# Side-chain preferences of a minibinder against a glycolipid transfer protein domain

The starting design was a 71-residue minibinder that laid its second and third helices, and the loop between them, across a mostly helical surface of a glycolipid transfer protein domain-containing protein from Lophotrochozoa. All structures and binding outcomes described here were computed, and none was measured.

Target sequence: MEEFNSKAKHDFDLEVVLDALKKCRINDDTILMSEYLRAYRELCRFFKLTGRLFGFVARDLEGKMTIIEKHRNIDKDNHYDSVQSILRYETDQGTAKVKGEFPSGSRTLLRLHHAFEFIMAFMKRIREGPENDKTSKVAAEVYKNTLAHHHPWPVQKMALLAVHLLPAKKQLIDVMCKHDYERVMDLLNEVITYGQPIYDITQRVYADYDLLHIP

Starting binder sequence: MLTKEEKLKRLDKNKKRRYKYFKKHLSKKEYKKHVKDYSSGIEFTAKAIRNGEFDEFSPNDFDIMLYYLFG

Modelled complex:
């Protein structure tokens, strides 16, 4: 197995994730896309630091964020400023299920939403588990319980192979360590605390528009 | 069923197509970053092919996997 470079200097900062998530849900449970994407962009920097296949995963997620930003740039009437406004606007326009080269914001955001559930559940298990935990086993369990439901079986097979490239928990935490270990643990807890309501609200909004099943 | 050699050939064809696309559409700096990330996925997939991990895949299932991973 290739050695994980846990001592590499990097700019990833879990406090940036937390700050974005704190600002993401505003009054009346509106989920701001600018802050959602800011949090997600920092999470992708983390995946890039783990290297190997996970840099590729980060590129895929960044592609989806780029699609949403393109929608936001084209739209001069701010319909893409929140999760709620995106789904309302695209449902009203009959465009929520558009696929192809330039898919809808609703379809694209749903993919980010599914990945967010995996990320949150994985972070929770990493915080709660022993320091020498087998991260590949944890990731496989979390994947099967969350993101796998949204993937065709060939992708599931590949994902379950890929989790074996994950470094041990200590090495993952070292990538997060712009801060000391105890601060990282506190930040993980806070990220989960602020992120879970964002997931739950987004899930409810998608359910209300009957858009949870977009292929 | 595809042989391992045929699977590796499809992977290489997809790699070449994606690198050509990246070279055409990305800055030199962005191209280098994309190739680095993409090559690790290619290398992992090639190793998995050689180890027999996809021997049971139909040609269509293998192409679905490649599409999801590499576009």
């Amino acid at each position: 197995m290739e050695e994980f470079n846990s001592k590499a200097k990097h700019d990833f900062d879990l406090e940036v994730v937390l700050d974005a998530l704190k600002k993401c849900r505003i009054n009346d449970d509106t989920i701001l896309m600018s802050e959602y994407l800011r949090a997600y962009r920092e999470l992708c920097r983390f995946f890039k630091l783990t290297g190997r296949l996970f840099g590729f995963v980060a590129r895929d997620l960044e592609g989806k964020m780029t699609i949403i930003e393109k929608h936001r740039n084209i739209d001069k009437d701010n319909h893409y400023d929140s999760v709620q406004s995106i789904l309302r606007y695209e449902t009203d326009q009959g465009t929520a299920k558009v696929k192809g080269e330039f898919p809808s914001g609703s379809r694209t955001l749903l993919r980010l939403h599914h990945a967010f559930e995996f990320i949150m559940a994985f972070m929770k298990r990493i915080r709660e588990g022993p320091e020498n935990d087998k991260t590949s086993k944890v990731a496989a369990e979390v994947y099967k319980n969350t993101l796998a439901h949204h993937h065709p079986w060939p992708v599931q097979k590949m994902a379950l192979l890929a989790v074996h490239l994950l470094p041990a928990k200590k090495q993952l935490i070292d990538v997060m360590c712009k801060h000391d270990y105890e601060r990282v643990m506190d930040l993980l807890n806070e990220v989960i605390t602020y992120g879970q309501p964002i997931y739950d609200i987004t899930q409810r909004v998608y359910a209300d528009y009957d858009l949870l099943h977009i292929p | 069923m595809l042989t391992k050699e045929e699977k590796l050939k499809r992977l290489d064809k997809n790699k070449k197509r994606r690198y050509k696309y990246f070279k055409k559409h990305l800055s030199k700096k962005e191209y280098k970053k994309h190739v680095k990330d993409y090559s690790s996925g290619i290398e992992f997939t090639a190793k998995a092919i050689r180890n027999g991990e996809f021997d049971e895949f139909s040609p269509n299932d293998f192409d679905i996997m490649l599409y999801y991973l590499f576009g």

Binder helix 2 ran past target R52, G55, F56 and R59, and set its F44 into a hydrophobic patch formed by target L53, M158, L161, A162 and L165. The loop lay around target K157, while helix 3 covered target P152 to V155 and reached M158 and F56. Each mutant carried one swap and was compared with the best design so far, from which it was made.

## The hydrophobic patch and its surroundings

The first swap, A48→N in binder helix 2, replaced an alanine that only grazed target L161. Its predicted effect was positive, and it was carried forward. The asparagine rested against L161, probably because its greater length closed a gap at the edge of the patch.

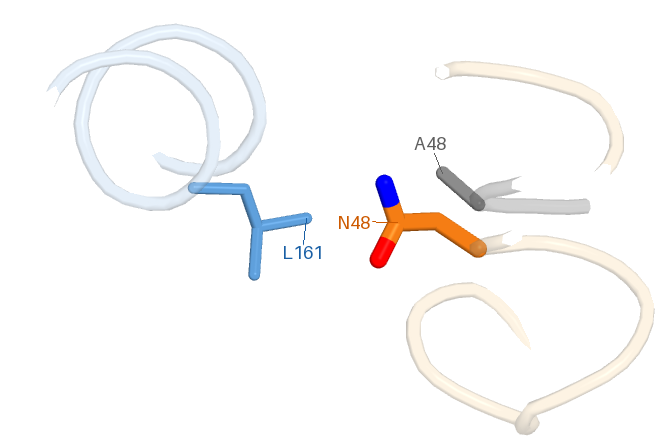
A48→N beside target L161, with the old side chain in gray, the new one in orange and target residues in blue. The close-ups each come from a single predicted structure, whose polar contacts are dashed; the description keeps to bonds found in a majority of the models.

In helix 3, Y68→H exchanged a tyrosine that lay against target P152 and V155. The predicted effect was neutral, so tyrosine stayed. Histidine kept only the V155 contact, which suggested that a smaller ring bearing polar atoms could serve here.

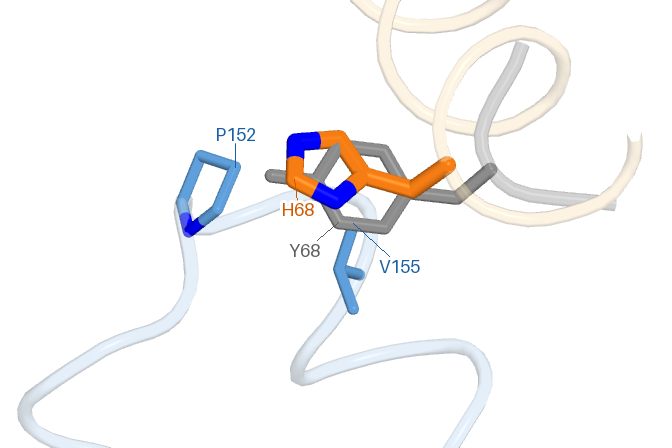
Y68→H with target P152 and V155.

The loop swap E53→D shortened a glutamate that touched target L161 and held target K157 through a salt bridge and a backbone hydrogen bond. The prediction hardly moved, and the swap was not kept. Aspartate lost the salt bridge but preserved the other contacts, implying that the ion pair added little.

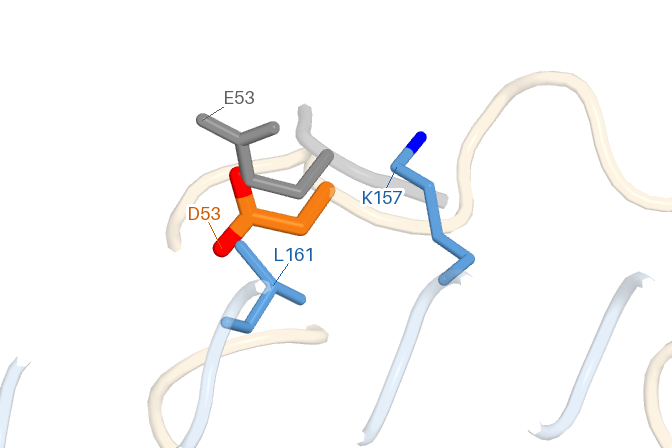
E53→D with target K157 and L161.

Y68→F removed the hydroxyl from the binder tyrosine beside target P152 and V155. The predicted effect was strongly negative, and the mutant was discarded. It could not be placed reliably on the target, leaving no contacts to explain the result. Since histidine had been tolerated, a polar group on this ring may have mattered.

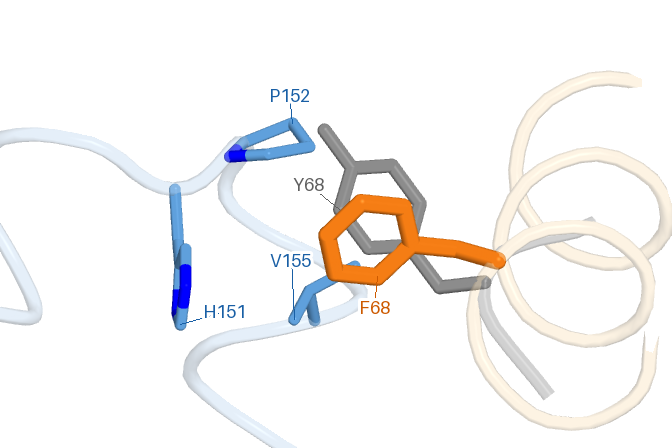
Y68→F laid onto the earlier design's pose, with target H151, P152 and V155.

With F44→T, a small, branched residue replaced the helix 2 phenylalanine seated among target M158, L161, A162 and L165. A large negative effect was predicted, and phenylalanine was retained. Threonine touched only target L53 and was presumably too short and polar to cover the patch.

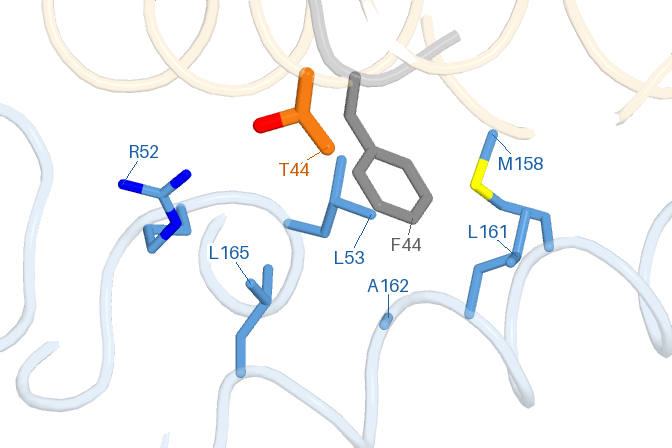
F44→T among target R52, L53, M158, L161, A162 and L165.

## The contact face of helix 2

K33→E reversed the charge of a binder lysine that sat near target R59. This mutant became the best design so far, with a positive predicted effect. The glutamate formed a salt bridge with R59, and binder D37 also settled against that arginine. Turning a repulsion into an attraction was the likely benefit.

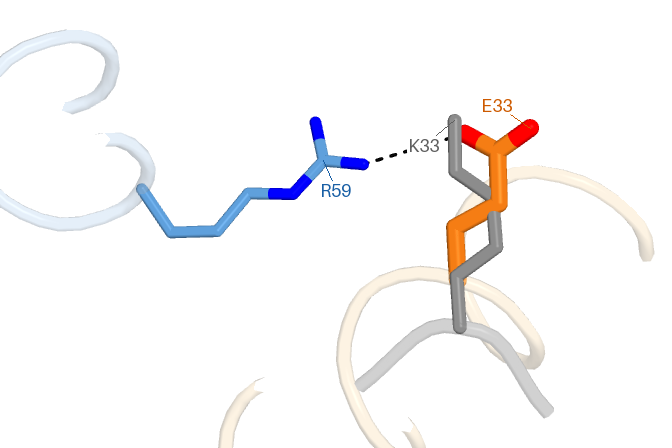
K33→E beside target R59.

F44→W enlarged the binder ring that contacted target L53, M158, L161, A162 and L165. Here the predicted effect was negative, and the swap was dropped. Tryptophan reached the same residues, but binder N48 lost contact with target L161, and binder D61 lost a hydrogen bond to target W153. The extra bulk may have disturbed the surrounding fit, making phenylalanine a better size than either replacement.

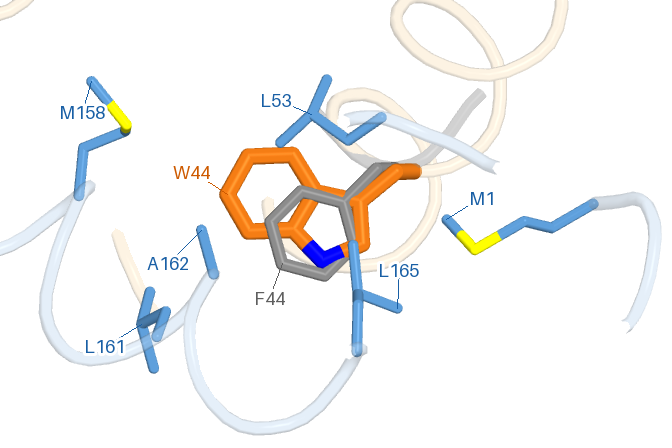
F44→W with target M1, L53, M158, L161, A162 and L165.

The binder tyrosine altered by Y38→F leaned on target F56 and R59. Removing its hydroxyl was predicted to be neutral, and the design stayed as it was. The ring still met F56, though no longer R59. In helix 3, binder F70 took over from L69 against target F56, and binder M65 reached target P154. The ring therefore seemed more important than the hydroxyl.

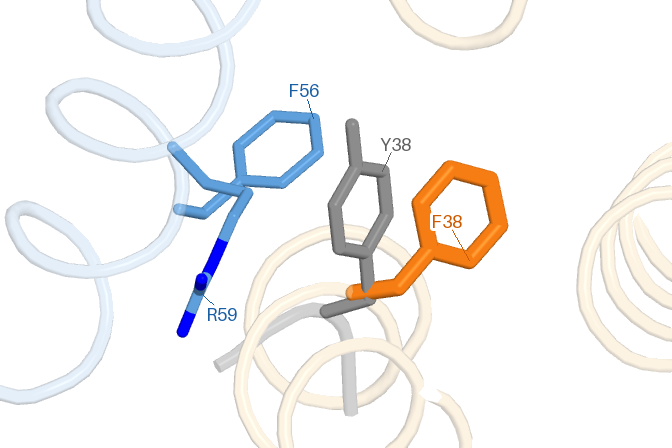
Y38→F with target F56 and R59.

## Helix 3 and the surface around target F56

D61→L put a hydrophobic residue in place of a binder aspartate that touched target W153 and P154 and hydrogen-bonded to the former. The mutant was rejected with a sharply negative predicted effect. No dependable model of the complex emerged, so the cause remained uncertain, although a small polar side chain may have suited both the tryptophan and the binder's local structure.

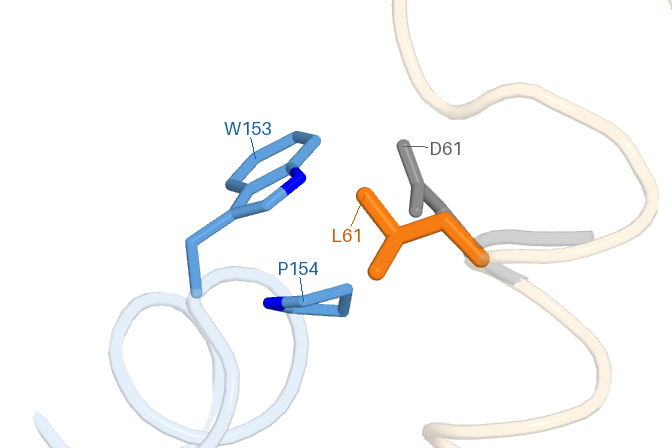
D61→L superimposed on the earlier design's pose, with target W153 and P154.

Further along helix 3, L69→S shortened a leucine lying against target F56 and M158. Predicted binding was essentially unchanged, and leucine remained. Serine only brushed those residues, but binder F70 gained contact with target F56 and binder M65 with target P154, which may have offset the loss.

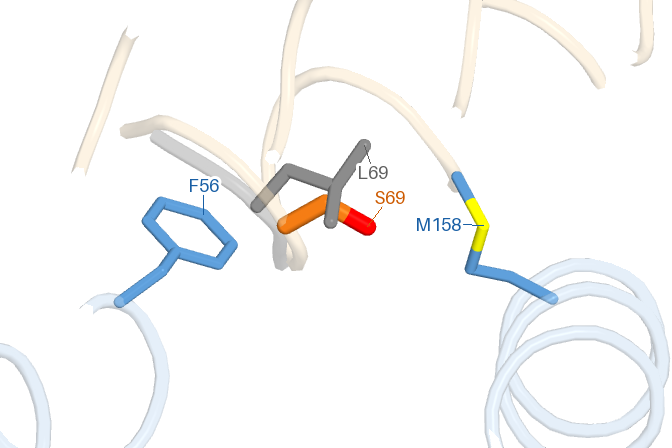
L69→S with target F56 and M158.

Y38→K placed a flexible, positively charged chain where the binder tyrosine had met target F56 and R59. The effect on predicted binding was negative, so the swap was set aside. Lysine found no stable partner and the binder shifted. Its F54 gained target M158, but its E33 and H34 lost target R59, and its D37 lost target G55. Given the tolerance for phenylalanine, loss of the ring was a plausible cause, perhaps compounded by repulsion from R59.

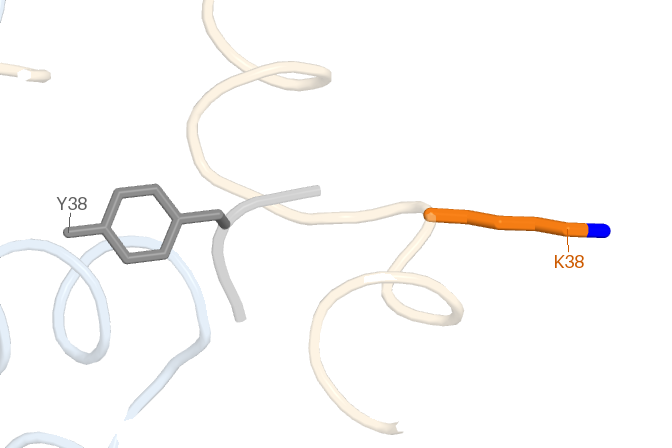
Y38→K, with the old binder laid onto the new pose.

## The loop and the target's basic residues

E53→Q removed the charge from the loop glutamate that paired with target K157 and touched target L161. This proved neutral in the prediction and was not adopted. Glutamine kept the L161 contact and made a backbone hydrogen bond to K157. As with aspartate, the salt bridge appeared dispensable.

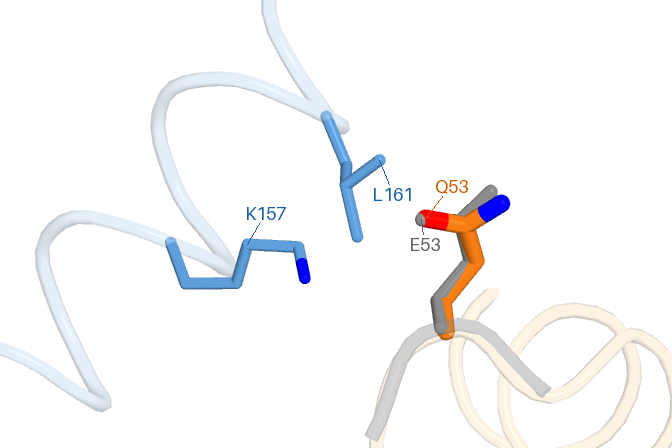
E53→Q with target K157 and L161.

In helix 2, H34→D introduced an acid where histidine had rested against target R59. The predicted effect was negative, and histidine was kept. Aspartate maintained the contact and even added a salt bridge to R59, while binder F54 gained target M158 and binder F70 replaced L69 at target F56. These contacts did not explain the decline, though another acid beside binder E33 and D37 may have crowded the site with negative charge.

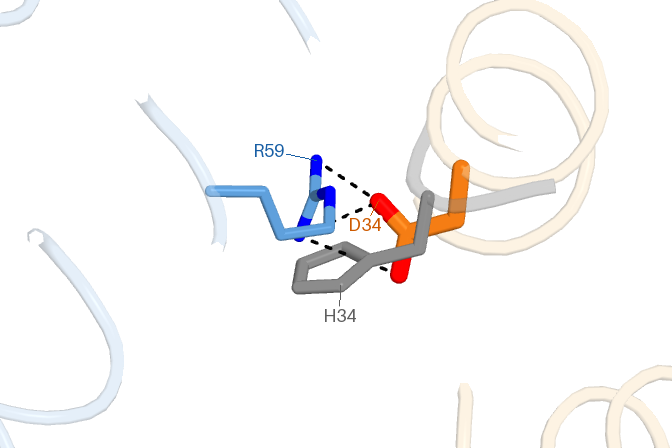
H34→D beside target R59.

S40→A took the hydroxyl off a binder serine lying against target R52. A positive effect was predicted, and the swap joined the best design so far. Alanine held the same contact, and binder S39 gained a hydrogen bond to R52. Binder F54 and M65 reached target M158 and P154, respectively, although the salt bridge from binder E33 to target R59 was lost. Alanine's preference for helices may have helped seat this segment.

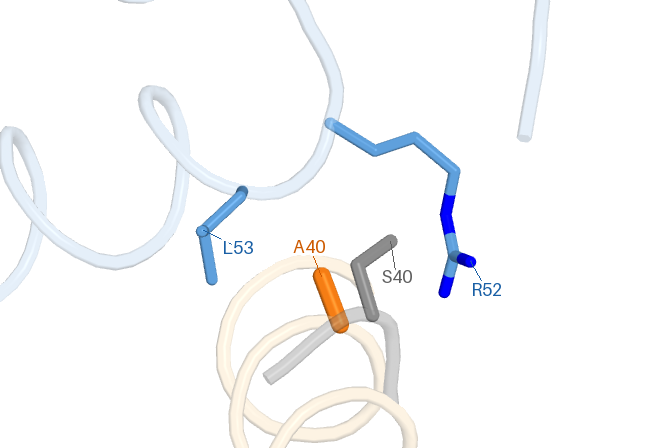
S40→A with target R52 and L53.

In the loop, F54→L exchanged a phenylalanine that contacted target K157, M158 and L161. The predicted effect was positive, and leucine was adopted. It touched only M158. Binder I64 replaced M65 against target P154, and binder D61 lost its hydrogen bond to target W153. The contacts offered no clear explanation, but the smaller side chain may have let helix 3 settle differently.

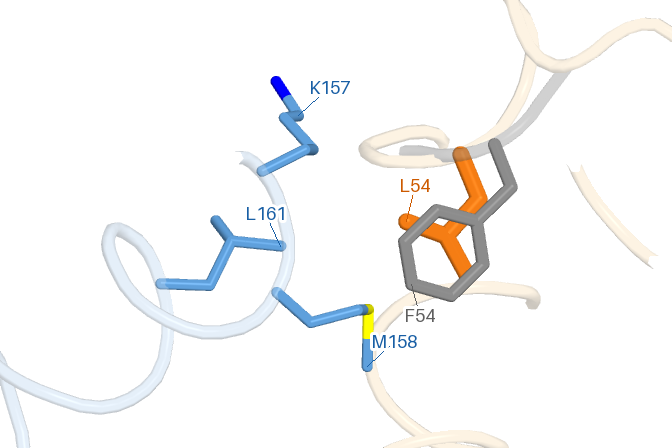
F54→L with target K157, M158 and L161.

## The interface as a whole

The best design overall combined K33→E + S40→A + A48→N + F54→L. Its predicted binding was far better than that of the start, and its interface was modelled with confidence.

Final binder sequence: MLTKEEKLKRLDKNKKRRYKYFKKHLSKKEYKEHVKDYSAGIEFTAKNIRNGELDEFSPNDFDIMLYYLFG

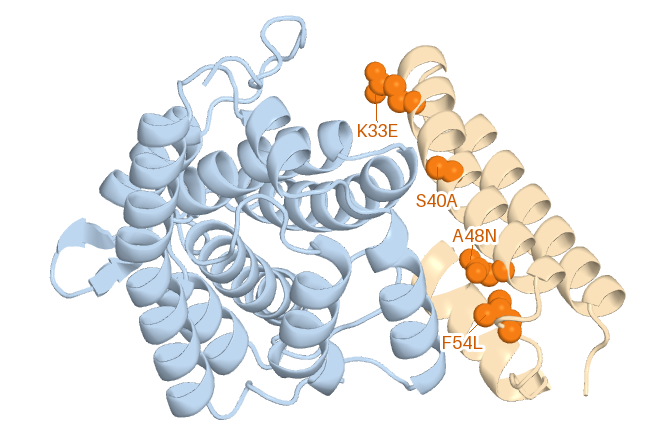
The final complex, with the target in pale blue, the binder in pale orange and side chains that differ from the start as orange spheres.

The predictions favored a binder anchored by phenylalanine at position 44 in the target's hydrophobic patch, with an aromatic ring at 38 against target F56, aspartate at 61 beside target W153, and a ring with a polar group at 68 near target V155. Around these, they preferred asparagine at 48 against target L161, leucine at 54 against target M158, and alanine at 40 beside target R52. Near target R59 they favored histidine at 34 and glutamate at 33, where removing the like charge may have mattered more than a salt bridge that did not persist. Binder positions 53 and 69 tolerated the swaps tried.

The predictions argued against threonine or tryptophan at binder position 44, lysine at 38, aspartate at 34, and the nonpolar replacements leucine at 61 and phenylalanine at 68. On this surface, side-chain fit and well-placed polar groups appeared to be better guides than added salt bridges.